User: The target is a ribosomal subunit interface protein from unclassified Oleiphilus, possibly a single domain of it.

Target sequence: MLYLNVNEKVLAYWERTIDLYYNIHLGSLVDDIESVNLFIDKQTSVQDTVYRCELDVIPANGQKISIALELENCGAAIEQIFAKARRSMLRRIRGINEPKTVAQTG

Starting nanobody, numbered sequentially: EVQLAESGGGLVEPGGSLRLSCAASGRAFDDAAYGWGRQAPGKQRELVATISYRGYKYYVDSVKGRFTISRDNAKNTVYLQMNSLKPEDTAVYYCNAHYLDGGGKDKESWGQGTQVTVSS

Reply: All structures and binding outcomes here are computed predictions, not measurements.

User: What does the first round, I51->L/R54->K/Y58->A/G104->D, do to the binder?

Reply: Predicted binding is greatly reduced, and the variant has no reliable placement. In the starting design, CDR2's R54 forms a salt bridge with target D19, Y58 rests against target E8 and K9, and I51 grazes target A12. CDR3's G104 hydrogen-bonds through its backbone to target Y21. Losing the ring at 58 or the flexible glycine could hurt, but neither is tested alone.

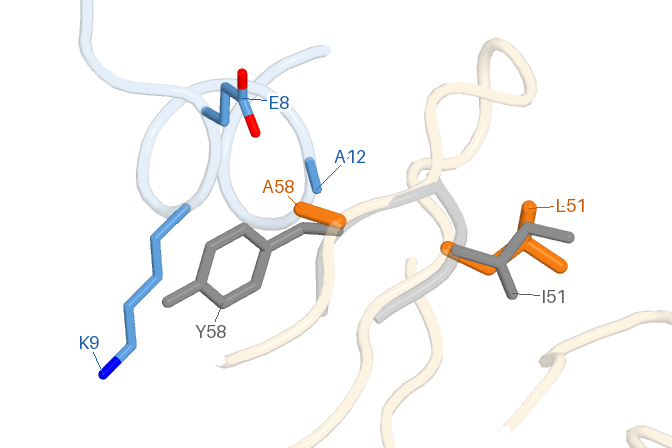
Y58->A and I51->L overlaid on the starting pose near target E8, K9 and A12, with old side chains gray, new ones orange and target residues blue. Only one of the repeated predictions is pictured each time, with dashes for its possible hydrogen bonds; the text follows the consensus of the predictions, so the two can differ.

User: What about I51->V/S52->F/R54->I/Y58->F, all in CDR2?

Reply: This ranks far lower than the start, with no dependable pose. Binder S52 lies against target A12 and hydrogen-bonds to E15. Phenylalanine is much bulkier and lacks the hydroxyl, while isoleucine at 54 cannot pair with target D19. Either could contribute.

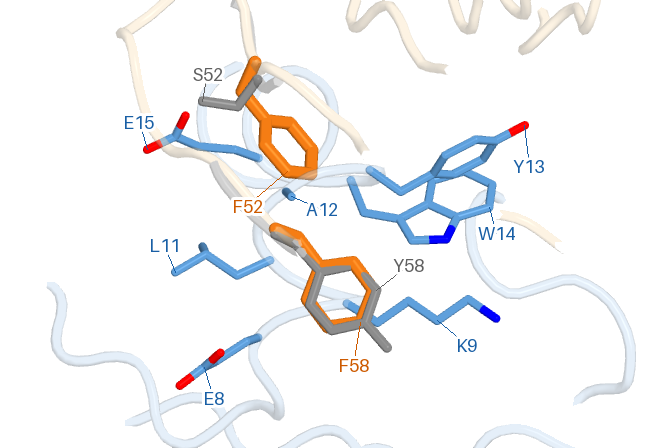
S52->F and Y58->F overlaid on the starting pose near target E8, A12 and E15.

User: And Y58->F/H98->I?

Reply: The modelled interaction gets much weaker, and its geometry is uncertain. H98, in CDR3, touches target Y13 and W14 and hydrogen-bonds to the Y13 backbone. An isoleucine side chain cannot make that bond, though the change at 58 may also matter.

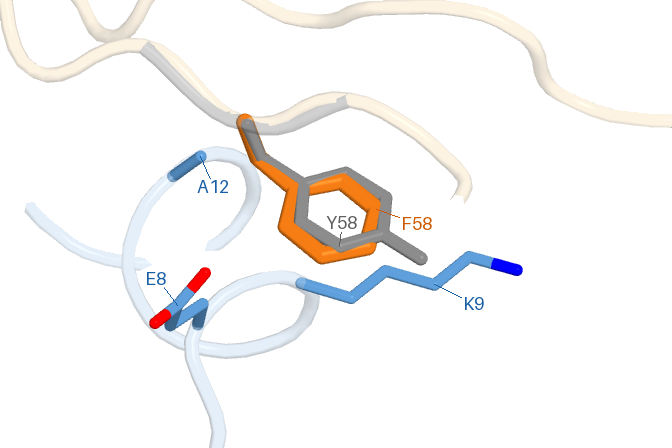
Y58->F overlaid on the starting pose beside target E8, K9 and A12.

User: How does D31->T/S52->T/Y58->F/L100->P fare?

Reply: It ranks far lower and finds no convincing pose, so the start remains the baseline. Threonine removes the charge behind the salt bridge from CDR1's D31 to target R16. Proline may constrain CDR3 where L100 meets target R16 and L20.

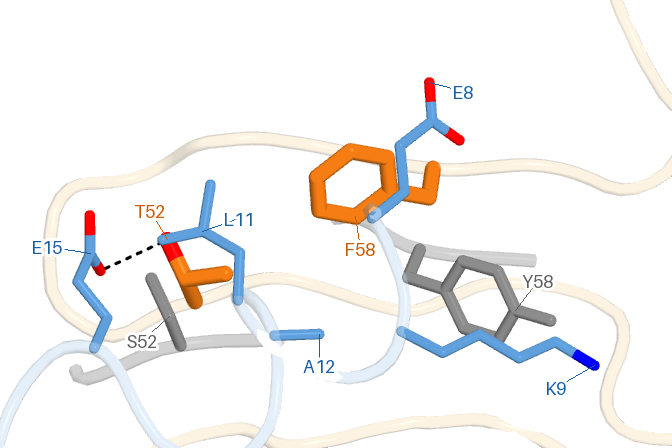
S52->T and Y58->F with target E8, K9, A12 and E15.

User: What happens with H98->I/D106->E/E108->D in CDR3?

Reply: Predicted binding is improved, and this becomes the baseline. The pose shifts, with I98 against target A12 and Y13. Where D106 only leaned on target W14, the longer E106 also contacts Y13, hydrogen-bonds to W14 and Y51, and forms a salt bridge with K42. D108 keeps the hydrogen bond to target Y13 and adds a salt bridge with K9.

Binder A33 now meets target A12, while binder L100 meets W14 and T50 loses most of its contact. The acids appear well matched to the target's lysines, which may explain why I98 is accommodated here but not in round three.

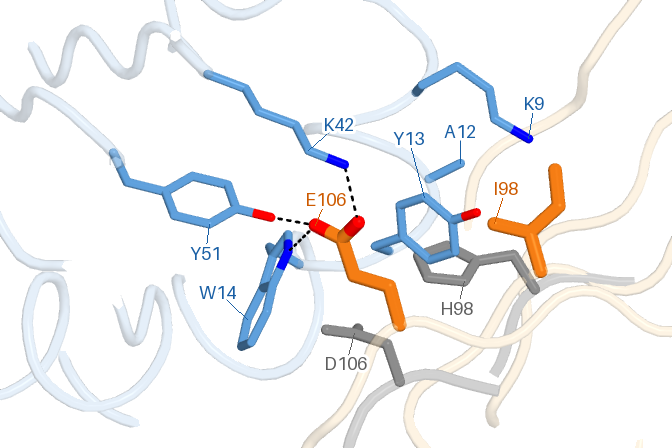
D106->E and H98->I, with the old binder overlaid on the new pose, near target Y13, W14, K42 and Y51.

User: From there, what does R54->K/Y56->W/Y58->N/L100->F do?

Reply: The modelled interaction gets far weaker. The pose moves again, and binder F100 spreads across target V10, Y13, W14, Y51 and C74, while W56 reaches target R16. But K54 loses the arginine's contacts with target E15 and D19, and N58 leaves target E8. The D31 salt bridge to target R16 and the S52 bond to target E15 also vanish. Extra aromatic contact apparently cannot repay those losses.

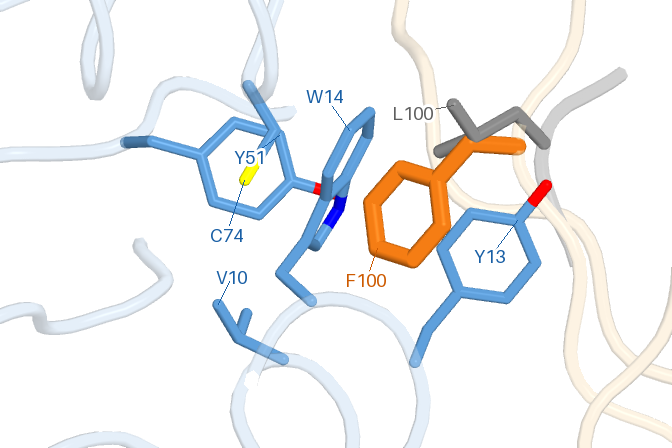
L100->F, with the old binder overlaid on the new pose, among target V10, Y13, W14, Y51 and C74.

User: And Y56->L/I98->E/L100->V/D108->E?

Reply: Predicted binding is sharply reduced, with no trustworthy pose. Binder E98 puts a charge where isoleucine covers target A12 and Y13, a plausible cost. Lengthening D108 could also disturb its pairing with target K9, and valine has less reach toward target W14.

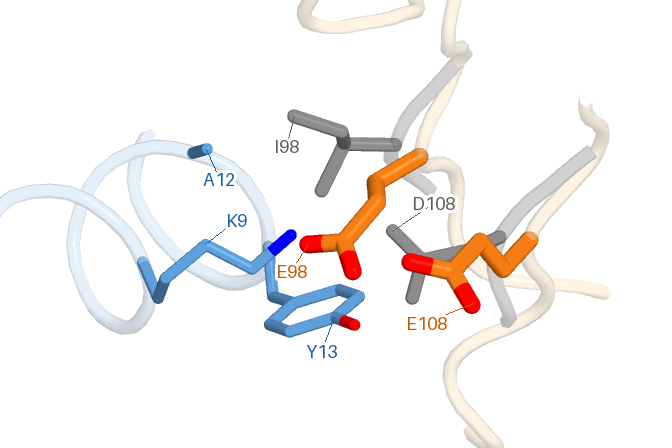
I98->E and D108->E overlaid on the baseline pose near target K9, A12 and Y13.

User: What about R54->K/Y58->N/G104->F/E106->L?

Reply: That ranks far lower, and the binder cannot be placed reliably. Leucine cannot reproduce E106's bonds to target W14, Y51 and K42. However, K54 and N58 also appear in round six, so the drop cannot be assigned to 106 alone.

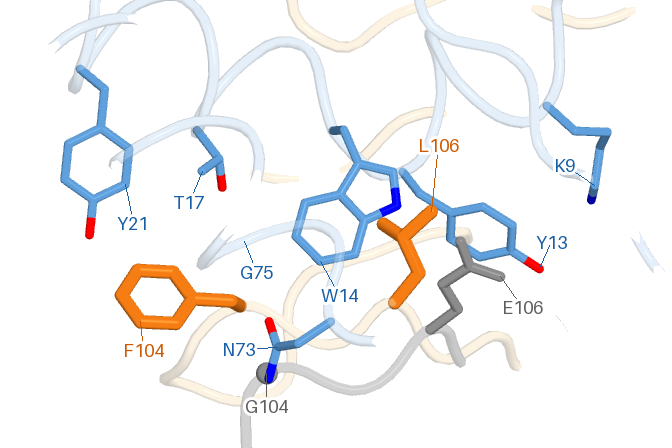
E106->L and G104->F overlaid on the baseline pose near target Y13, W14 and Y21.

User: How about D31->R/Y53->A/I98->L/L100->A?

Reply: The modelled interaction becomes much weaker, leaving the pose unresolved. Binder R31 would face target R16 with a like charge. The alanines strip away Y53's ring, which lies against target E15 and R16, and most of L100's side chain beside target W14.

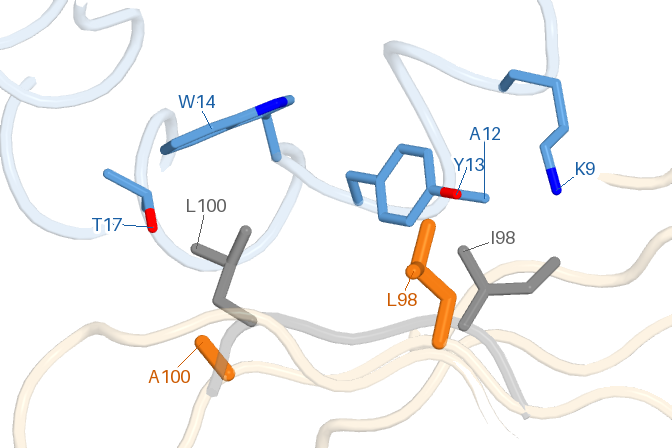
I98->L and L100->A overlaid on the baseline pose near target A12, Y13 and W14.

User: What comes of S52->T/Y56->R in CDR2?

Reply: It ranks higher and is carried forward. Binder Y56 only brushed target L11 and E15, whereas R56 forms a salt bridge with E15. T52 preserves serine's hydrogen bond to that glutamate and sits against it instead of L11. Binder I98 also gains contact with target K9. Charge pairing is a plausible benefit, though the substitutions are not separated.

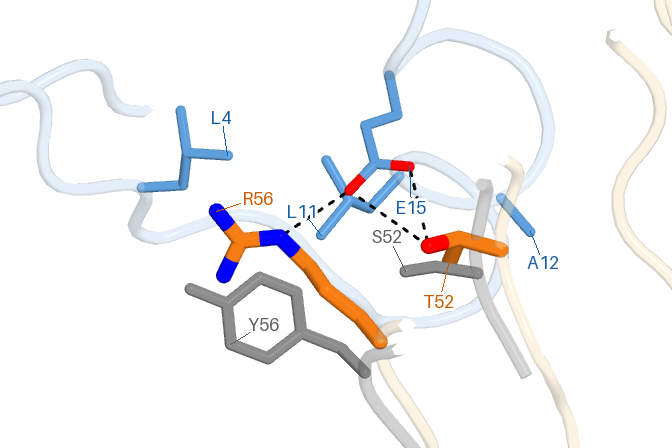
S52->T and Y56->R near target L11, A12 and E15.

User: And D31->T/Y53->I/L100->V?

Reply: Predicted binding is heavily reduced, without a credible pose. Binder D31 and Y53 both engage target R16, and this variant removes the acid and the ring together. Aromatic rings often sit well against arginine, so both losses may count, as may the shorter side chain beside target W14.

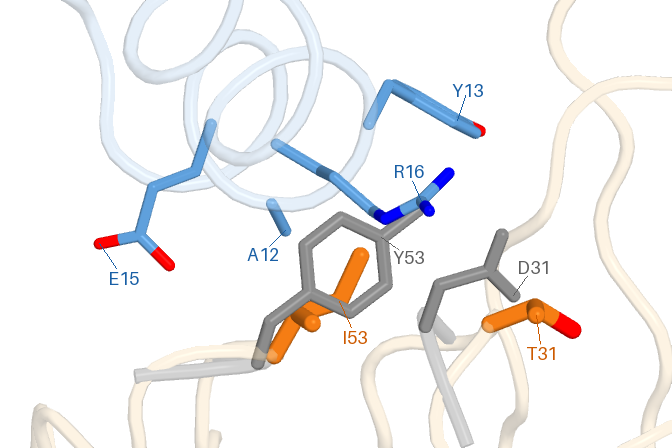
Y53->I and D31->T overlaid on the baseline pose near target E15 and R16.

User: What does R54->S/G55->S/Y58->F/L100->I give?

Reply: The modelled interaction gets stronger, making this the new baseline. Binder S54 gives up the salt bridge to target D19 but hydrogen-bonds to E15 through both side chain and backbone. I100 touches target Y13 as well as W14, F58 keeps the contact with target E8, and S55 makes no lasting contact. The individual contributions are unclear, but the D19 bridge and the hydroxyl at 58 are evidently dispensable here, despite the earlier results with F58.

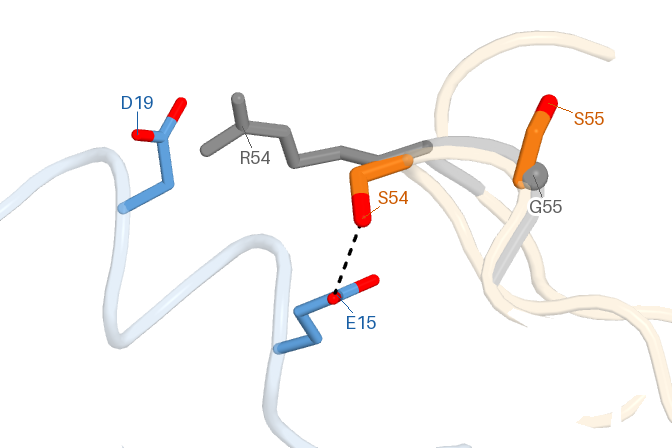
R54->S and G55->S beside target E15 and D19.

User: What about A28->T/I100->L/K105->Q?

Reply: Predicted binding is essentially unchanged, so the baseline stays. Binder positions 28, in CDR1, and 105, in CDR3, make no stable target contact before or after. L100 keeps target W14 but loses Y13, suggesting that this extra contact matters little.

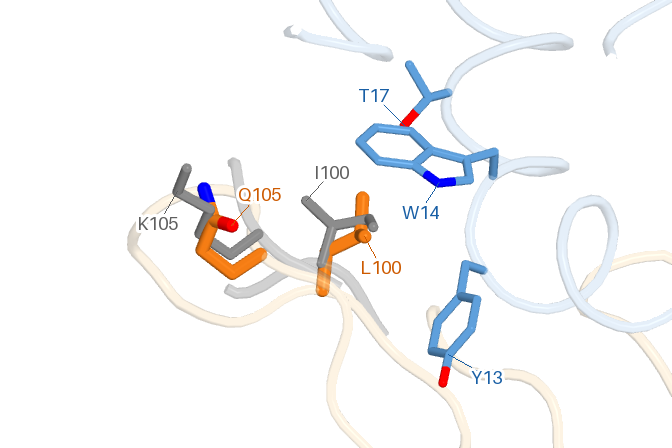
I100->L and K105->Q with target Y13, W14 and T17.

User: And T50->I/Y53->N/S54->D in CDR2?

Reply: The variant ranks much lower and has no well-defined pose. Binder D54 would put a negative charge beside target E15, where serine donates a hydrogen bond. N53 loses the ring lying against target R16 and D19, and I50 adds bulk near target A12. Repulsion and lost packing are both plausible.

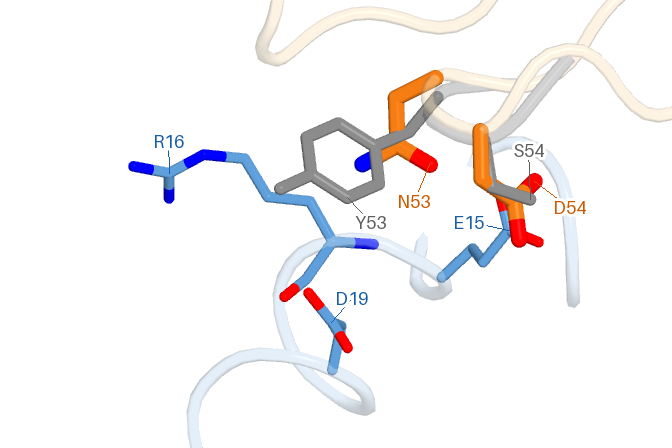
Y53->N and S54->D overlaid on the baseline pose near target E15, R16 and D19.

User: How does G102->P/K105->Q compare?

Reply: It ranks about the same and is not adopted. Neither CDR3 position holds a contact with the target in either design, which probably explains why even proline is tolerated.

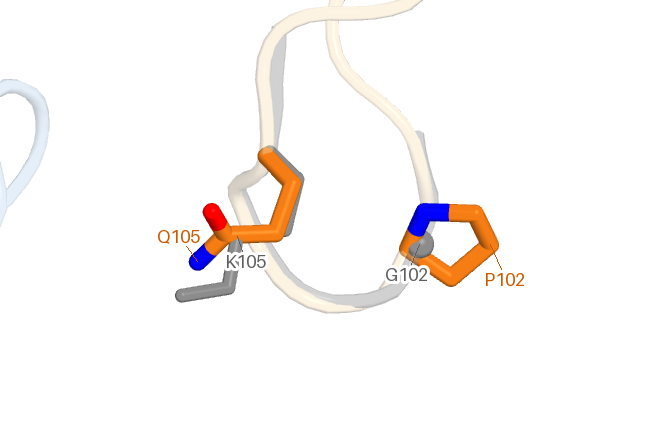
G102->P and K105->Q, with no target residue close enough to be drawn.

User: What happens with G104->E/E106->K/K107->Y?

Reply: The modelled interaction gets far weaker, and the baseline stands. Binder K106 still touches target Y13 but loses the hydrogen bonds to W14 and Y51 and the salt bridge with K42. E104 gains a hydrogen bond to target N73, while position 107 only skims target Y13 either way, and D108 loses its packing against that ring. The charge reversal near target K42 is the likeliest cause.

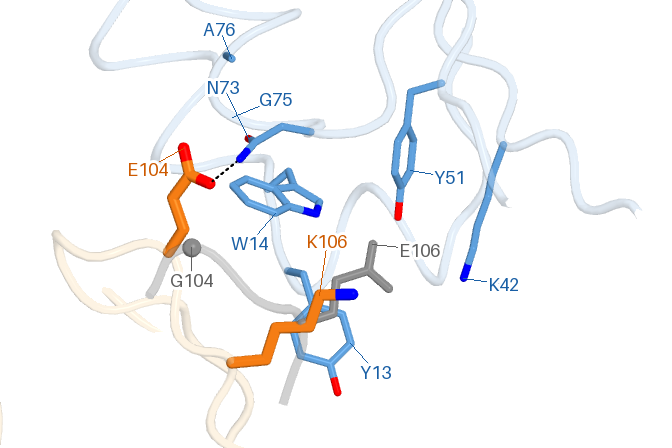
E106->K and G104->E near target Y13, W14, K42, Y51 and N73.

User: Which design is best overall, and what does this target want?

Reply: The round twelve design ranks far higher than the start and has a confidently predicted interface. It combines the substitutions from rounds five, ten and twelve.

Its sequence: EVQLAESGGGLVEPGGSLRLSCAASGRAFDDAAYGWGRQAPGKQRELVATITYSSRKFYVDSVKGRFTISRDNAKNTVYLQMNSLKPEDTAVYYCNAIYIDGGGKEKDSWGQGTQVTVSS

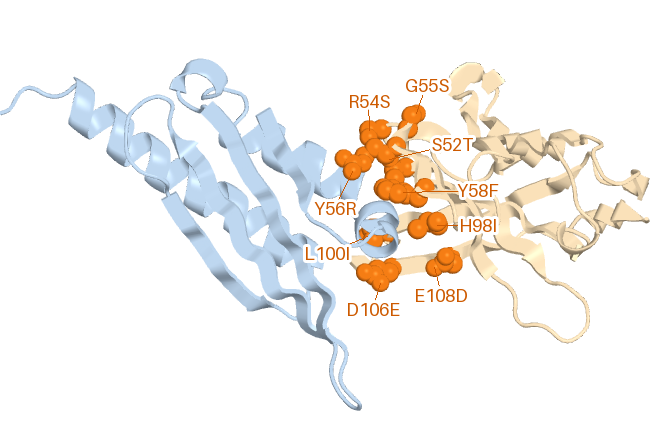
The final complex, with the target pale blue, the binder pale orange and side chains that differ from the start as orange spheres.

The predictions favor a binder that covers the target's helical stretch from E8 to D19 and reaches K42 and Y51 on the strands. They favor acids facing its basic residues: binder D31 for R16, D108 for K9, and E106 for K42, with further bonds to W14 and Y51.

Target E15 suits small hydroxyl side chains at binder 52 and 54, supported by backbone bonds from 53 and 54. R56 is retained, although its salt bridge is not among the final design's main contacts. Aromatic rings fit at binder 53, against target R16 and D19, and at 58, against E8. Binder I98 and isoleucine or leucine at 100 cover the target's A12, Y13 and W14 patch, with A33 also meeting A12.

The predictions argue against removing or reversing the charges at binder 31 and 106, placing an acid at 54 or 98, dropping the rings at 53 and 58, or shrinking 100 or making it phenylalanine. Because every round combines substitutions, these preferences are inferred and may depend on the surrounding sequence.